# Side-chain changes in a nanobody against a DUF3795 protein

The nanobody covered a surface of loops and short helical stretches on a DUF3795 domain-containing protein from an unclassified Desulfotomaculum. All structures and outcomes here were computed, and none was checked by experiment.

Target: MNIAGDYDCSLVAPCGIFCGECPLFKANDNPEMLEDAKAKGYNISPCPGCRSIKGNCPVLETQCETFACANGHEVVFCFDCPDFPCVKLNPAADGADVLPHNIKVFNLCHIKQKGLEKFLEEAAHIKNRYYNGKIMIGKGPRID

Starting nanobody (VHH): EVQLVESGGGLVQAGGSLRLSCVASGITISTRSMAWYRQPPGNERDWVATIYESLTLYADSVKGRFTVSRDNAKNTLYLQMNSLEPEDTATYYCWDYKDRIWGQGTLVTVSS

Backbone model:
Amino acid sequence: MNIAGDYDCSLVAPCGIFCGECPLFKANDNPEMLEDAKAKGYNISPCPGCRSIKGNCPVLETQCETFACANGHEVVFCFDCPDFPCVKLNPAADGADVLPHNIKVFNLCHIKQKGLEKFLEEAAHIKNRYYNGKIMIGKGPRID
Amino acid sequence: EVQLVESGGGLVQAGGSLRLSCVASGITISTRSMAWYRQPPGNERDWVATIYESLTLYADSVKGRFTVSRDNAKNTLYLQMNSLEPEDTATYYCWDYKDRIWGQGTLVTVSS
């Protein structure tokens, strides 16, 4: 059965994060992925995806403000908000080596320009370029 | 030139159903977000539903009763309205997020 692109569409958060590559989502099939965090005292659980839990992310004490904002602007994706790109999507060096928060605007622009199906086809490659690409000034991140 | 033309409004009894259409020209609706809004008599415009590709959002007041959809071949946006209530009486508009364009609207009147 082929529906993988359409089947996975709901796993793309309003902010552009692909939940299918999130450790909390992957923990649904691999619960051992959370054992180190639990051993350190974090109260976390597997996540079924941001749209499914309406932004009540397991690592947060309250609803994700970016999710709530997109919902309050009545948009499916943040790229349709008149304030886009806003400070909630701003990149930061803090945590950038372990969290994909800096990829949001790139993903949103990719979805807007090329559509959701094409984004889902490329999502793993985009993530790999983010974490493992070598930065070359003027050329962006490259994978050898 | 972008134009959005709504149709399908009319008078309907409470509990009834109606399907609105929004025909677009000058744009391809399959590649953008589209929405339905409504303006009750004497009130401000209220959001009803948004669609982008297969993803949809609904205002709480219409969830389970209204369905937004589109026919890409006809470049037409639809709003299927079921279980209509007098409070659904309004002029209904389609909205194009990219070009920020409204249609002229189609009037829906729900009688008790």
């Amino acid at each position: 059965m082929n529906i993988a692109g359409d089947y996975d569409c709901s796993l793309v958060a309003p902010c552009g994060i692909f939940c299918g590559e999130c450790p909390l989502f992957k923990a649904n099939d691999n619960p051992e992925m959370l054992e180190d965090a639990k051993a350190k005292g974090y109260n976390i659980s597997p996540c079924p995806g941001c749209r499914s839990i309406k932004g009540n992310c397991p690592v947060l004490e309250t609803q994700c403000e970016t999710f709530a904002c997109a919902n309050g602007h009545e948009v499916v994706f943040c790229f349709d908000c008149p304030d886009f790109p806003c400070v909630k999507l701003n990149p930061a060096a803090d945590g950038a080596d372990v969290l994909p928060h800096n990829i949001k605007v790139f993903n949103l622009c990719h979805i807007k320009q090329k559509g959701l199906e094409k984004f889902l086809e490329e999502a793993a490659h985009i993530k790999n370029r983010y974490y493992n690409g070598k930065i070359m000034i003027g050329k962006g991140p490259r994978i050898d | 030139e972008v134009q959005l033309v709504e149709s399908g409004g009319g008078l309907v009894q409470a509990g009834g159903s109606l399907r609105l259409s929004c025909v677009a020209s000058g744009i391809t609706i399959s590649t953008r977000s589209m929405a339905w809004y409504r303006q009750p008599p004497g009130n401000e415009r209220d959001w009803v539903a948004t669609i982008y590709e297969s993803l949809t959002l609904y205002a709480d007041s219409v969830k389970g009763r209204f369905t937004v959809s589109r026919d890409n071949a006809k470049n037409t946006l639809y709003l299927q309205m079921n279980s209509l209530e007098p409070e659904d009486t309004a002029t209904y508009y389609c909205w194009d997020y990219k070009d920020r364009i409204w249609g002229q609207g189609t009037l829906v009147t729900v009688s008790s």

Numbering runs sequentially along each chain rather than following an antibody scheme. The binder's CDR2 lay across the target's V76, F77 and L116, while CDR1 and CDR3 reached its D80. Each variant was built on the template, meaning the best design so far, and compared with it.

## 1. Position 55

The variant with L to F at position 55 was predicted to bind far less strongly than the template. This CDR2 leucine had nestled among the target's C9, S10, V76, F77 and L116. Phenylalanine gave no reliable pose, perhaps because its rigid ring was too bulky for that space.

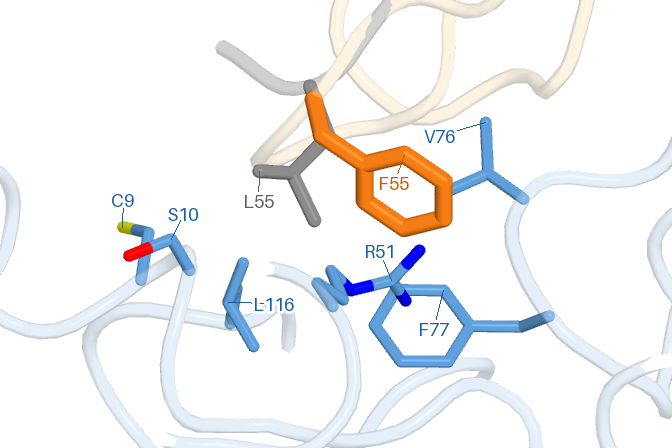
L to F at position 55, overlaid on the template's pose near target C9, V76, F77 and L116, with the old side chain gray, the new one orange and target residues blue. These views use one predicted model apiece and draw its polar contacts as dashes; the text counts only contacts that most of the models share.

## 2. Positions 50 and 57

Changing T to G at position 50 and L to V at position 57 was predicted to weaken binding greatly. In CDR2, T50 had hydrogen-bonded to the backbone of target E74, and L57 had rested on target V75 and V76. Both side chains shrank, but with no dependable pose the cause remained unclear.

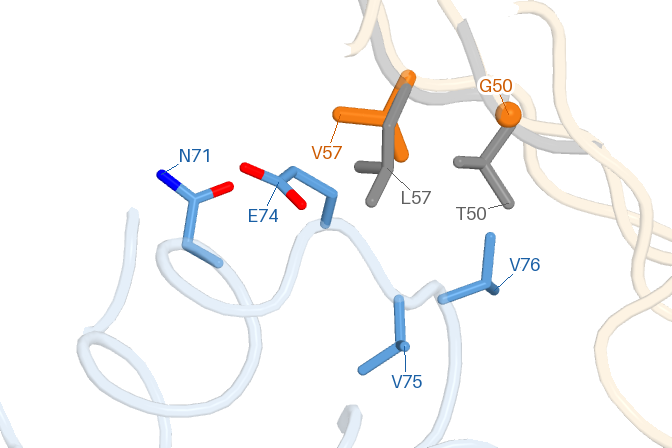
T to G at position 50 and L to V at position 57, overlaid near target E74, V75 and V76.

## 3. Positions 33 and 52

With S to T at position 33 and Y to Q at position 52, the variant was expected to bind much less tightly. S33 in CDR1 had hydrogen-bonded to target D80. Y52 in CDR2 had lain against target V76, F77, F79 and I111, also bonding to the I111 backbone. The pose became uncertain, possibly through loss of the ring, though neither change was isolated.

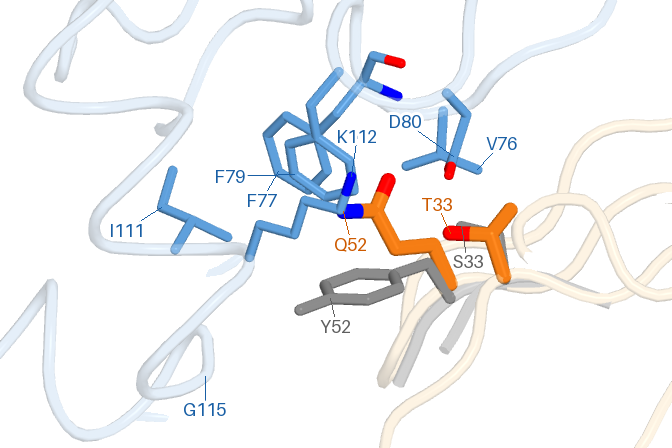
S to T at position 33 and Y to Q at position 52, overlaid near target F77, F79, D80 and I111.

## 4. Positions 50 and 100

With T to I at position 50 and R to L at position 100, the variant ranked far below the template in predicted binding. Isoleucine put a larger, nonpolar group where threonine had met the target's E74 backbone, while R100 in CDR3 had made no lasting contact. No clear pose emerged, and either change could have been responsible.

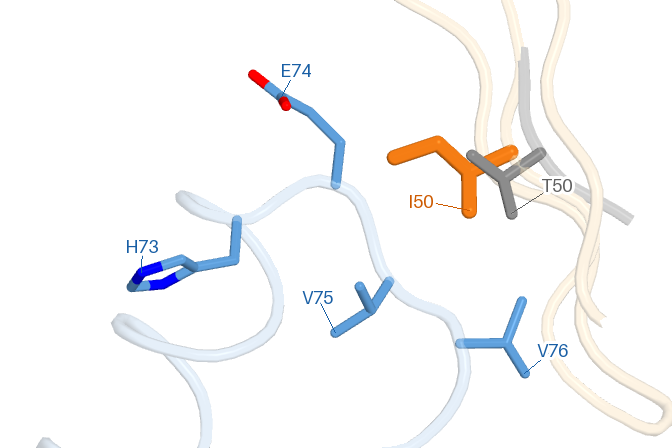
T to I at position 50, overlaid near target E74, V75 and V76.

## 5. Position 33

Next to the template, the variant with S to D at position 33 was predicted to bind worse. The hydroxyl that had bonded to target D80 became a carboxylate, and the model could not place the binder with confidence. Repulsion between the two acids was a plausible cause.

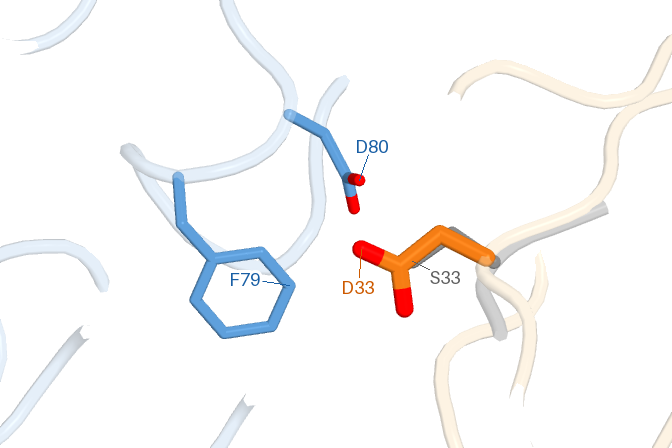
S to D at position 33, overlaid near target F79 and D80.

## 6. Positions 33 and 97

According to the prediction, S to Y at position 33 with Y to E at position 97 made the binder far worse at holding the target. Y97 in CDR3 had bonded to the target's E74 backbone and leaned on its V75 and D80. No reliable pose remained. Glutamate may have been repelled by those acids, or tyrosine may have crowded the serine's site.

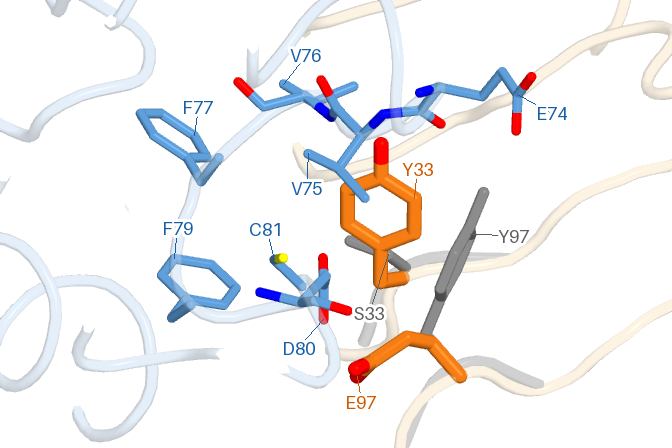
S to Y at position 33 and Y to E at position 97, overlaid near target E74, V75 and D80.

## 7. Position 55

The variant with L to Q at position 55 was computed to bind far less strongly, and its placement was uncertain. Glutamine's amide probably lacked hydrogen-bond partners among the target's V76, F77 and L116, where leucine had needed none.

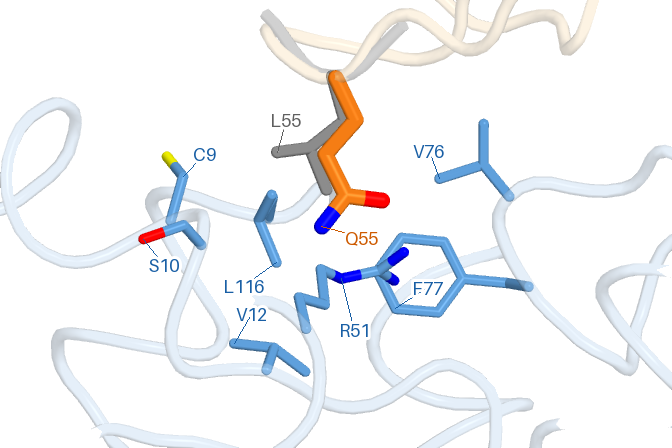
L to Q at position 55, overlaid near target V76, F77 and L116.

## 8. Positions 50 and 53

Changing T to R at position 50 and E to F at position 53 was predicted to weaken binding sharply. E53 in CDR2 had touched target G115 and L116 and bonded to the L116 backbone. Phenylalanine's ring could not make that bond, and arginine may have been too large for the threonine's site. Without a trustworthy pose, both explanations remained open.

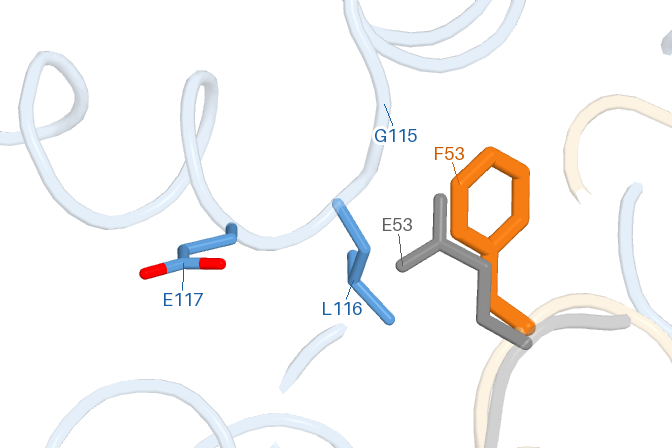
E to F at position 53, overlaid near target G115, L116 and E117.

## 9. Position 55

On its own, L to K at position 55 was expected to loosen binding greatly. The variant had no convincing pose, probably because burying a charge in the leucine's largely nonpolar pocket was costly.

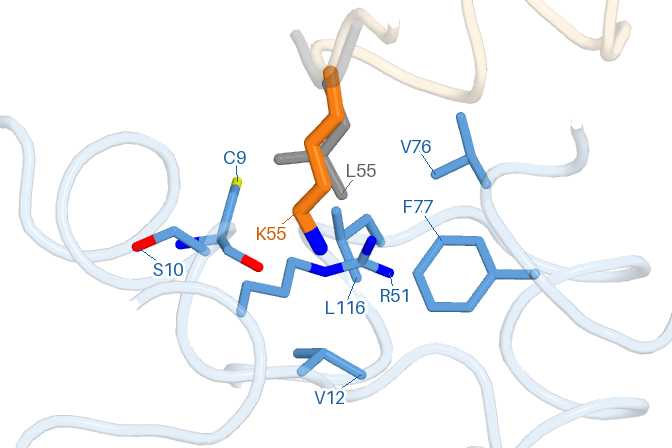
L to K at position 55, overlaid near target R51, V76, F77 and L116.

## 10. Positions 55 and 57

With L to V at position 55 and L to Y at position 57, predicted binding fell far below the template's, and the pose was lost. Valine may have underfilled the pocket, or tyrosine may have crowded target V75 and V76.

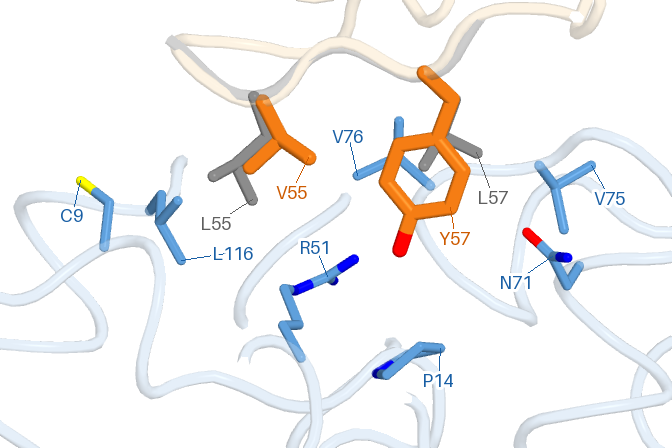
L to V at position 55 and L to Y at position 57, overlaid near target V75, V76 and L116.

## 11. Position 57

Next to the template, the variant with L to V at position 57 was predicted to bind better, and it became the new template. Valine kept the contact with target V76 but gave up V75, while the binder's framework Y37 gained a hydrogen bond to target E74. The shorter side chain may have let the binder settle differently. This also implicated glycine 50 in the failure of variant 2, at least in that background.

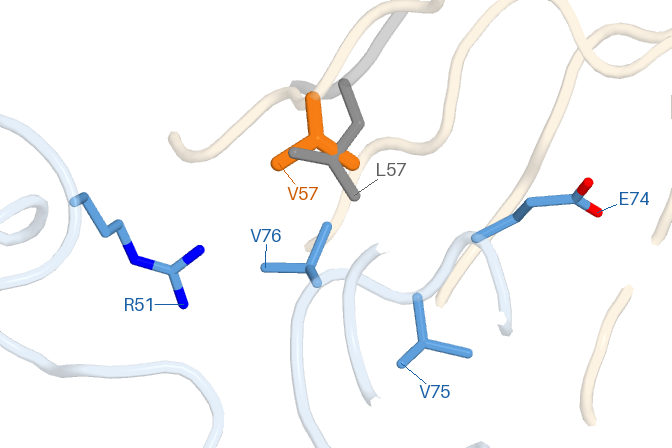
L to V at position 57, near target R51, E74, V75 and V76.

## 12. Positions 33 and 54

According to the prediction, S to F at position 33 with S to R at position 54 left the binder much worse at holding the target. Phenylalanine could not bond to target D80, and S54 in CDR2 had only grazed target C9. Either large replacement might have caused crowding, but no dependable pose was available to judge from.

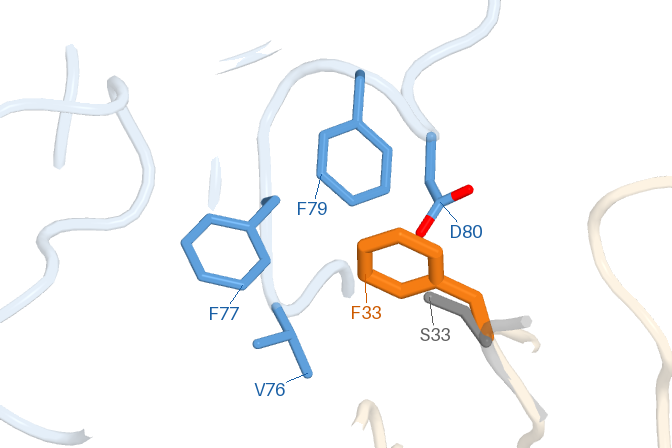
S to F at position 33, overlaid near target F77, F79 and D80.

## 13. Positions 50, 52 and 57

The variant with T to P at position 50, Y to L at position 52 and V to H at position 57 was modelled as binding far less strongly. All three original residues had touched target V76, and the binder's T50 and Y52 had also bonded to the target backbone. Proline may additionally have distorted the strand. The pose was uncertain, and no single change could be blamed.

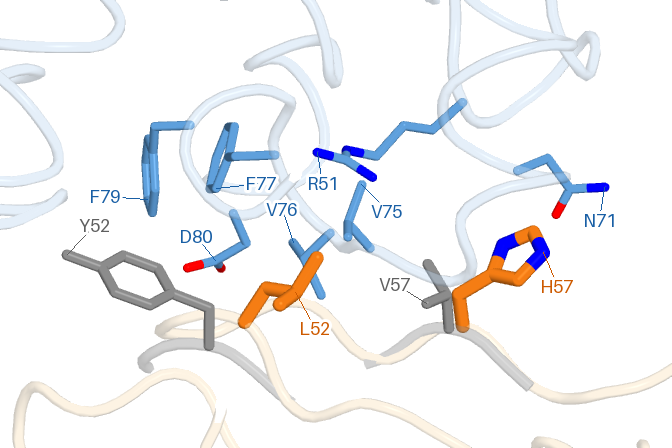
Y to L at position 52 and V to H at position 57, overlaid near target V76, F77 and F79.

## 14. Positions 53 and 55

Changing E to Q at position 53 and L to I at position 55 was predicted to strengthen binding, and both changes were carried forward. Glutamine kept the contact with target G115 and the bond to the L116 backbone, though it no longer packed against L116. Isoleucine retained leucine's partners and added target R51. Removing a charge near target E117 or reshaping the pocket contact could each have helped.

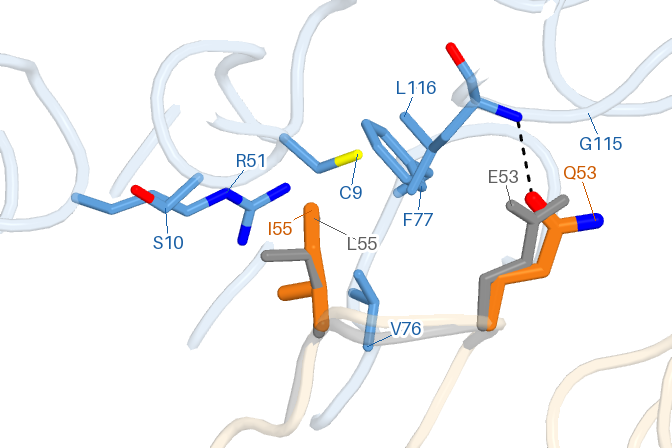
E to Q at position 53 and L to I at position 55, near target R51, V76, G115 and L116.

## 15. Positions 52 and 55

With Y to E at position 52 and I to K at position 55, the variant was expected to bind far less tightly and had no credible pose. Charges replaced two side chains that had shared target V76, F77 and L116. Lysine at 55 had already fared badly alone, so glutamate's contribution was unknown.

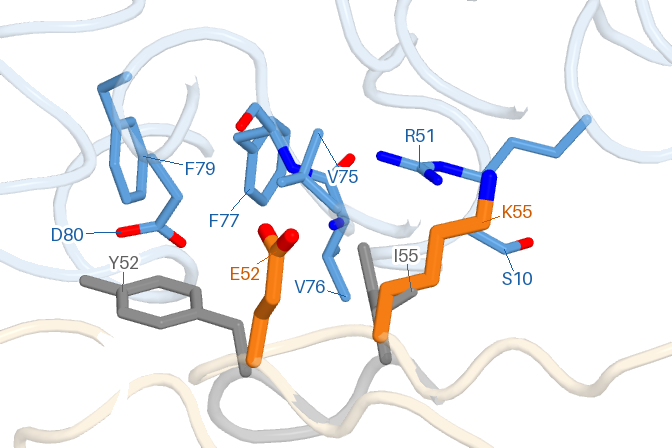
Y to E at position 52 and I to K at position 55, overlaid near target V76, F77 and F79.

## 16. Positions 50, 55 and 98

With T to G at position 50, I to L at position 55 and K to T at position 98, the variant ranked above the template in predicted binding and replaced it. Glycine gave up the bond to target E74 and only brushed V76. Leucine gained target N2 but lost R51 and L116. Position 98, in CDR3, made no persistent contact before or after.

Elsewhere, binder Y37 packed against target E74, and binder Y52 left V76 but bonded to the target's K112 backbone. Binder S54 also bonded to the target's I3 backbone. These shifts suggested a slight reseating, attributable to no one change. The variant differed from variant 2 only at positions 53 and 98, so glycine's effect apparently depended on context.

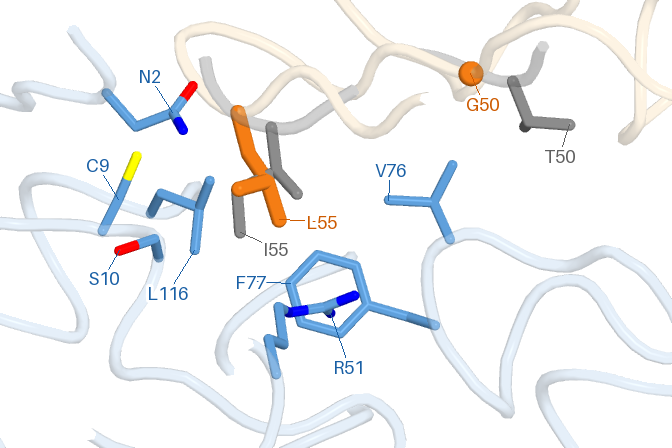
T to G at position 50 and I to L at position 55, near target N2, C9, V76 and F77.

## 17. Position 55

Next to the template, the variant with L to N at position 55 was predicted to bind far worse, with no settled pose. Asparagine resembled leucine in shape, so its polarity was the likely problem beside target C9, V76 and F77.

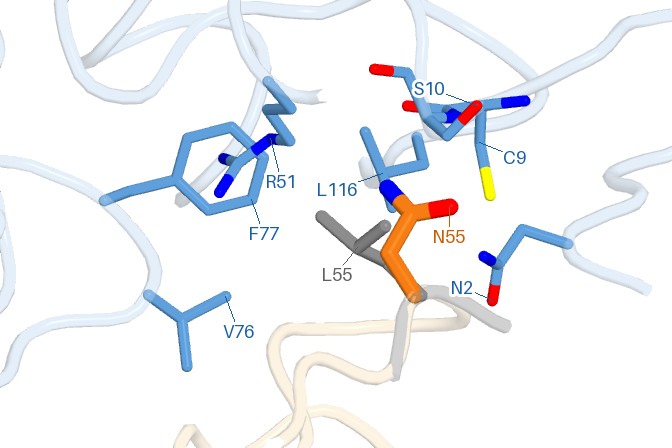
L to N at position 55, overlaid near target N2, C9, V76 and F77.

## What the predictions favored

Variant 16 was the best design, with a confidently modelled interface and far better predicted binding than the start. It differed from the start by G50, Q53, V57 and T98.

Final nanobody: EVQLVESGGGLVQAGGSLRLSCVASGITISTRSMAWYRQPPGNERDWVAGIYQSLTVYADSVKGRFTVSRDNAKNTLYLQMNSLEPEDTATYYCWDYTDRIWGQGTLVTVSS

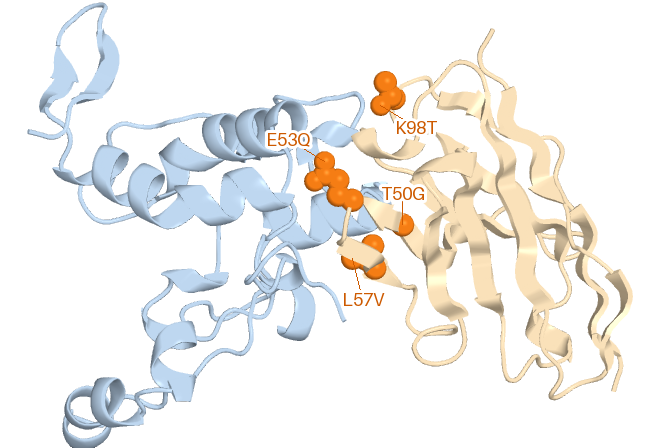
The final complex, with the target pale blue, the binder pale orange and side chains that differ from the start as orange spheres.

The clearest preference was at binder position 55, where the predictions favored leucine or isoleucine against target C9, S10, V76 and F77. Aromatic, amide and charged replacements each fared badly alone. Binder Y52 covered target F77, F79, I111 and L116 while bonding to the backbone, and Y97 lay against target E74, V75 and D80. Both tyrosines appeared worth keeping, although neither was changed in isolation.

Around this core, the predictions favored a small hydroxyl at 33 facing target D80, a polar side chain at 53 bonding to the target's L116 backbone, and compact valine at 57, which ended against target R51. Position 50 took threonine or, in the final background, glycine. The final pose also paired binder Y37 with target E74, binder T56 with target N2, and binder D60 with target K54 in a salt bridge. The main things to avoid were polarity or extra bulk at 55, an acid facing target D80 and, less certainly, large residues at 33, 50 and 57.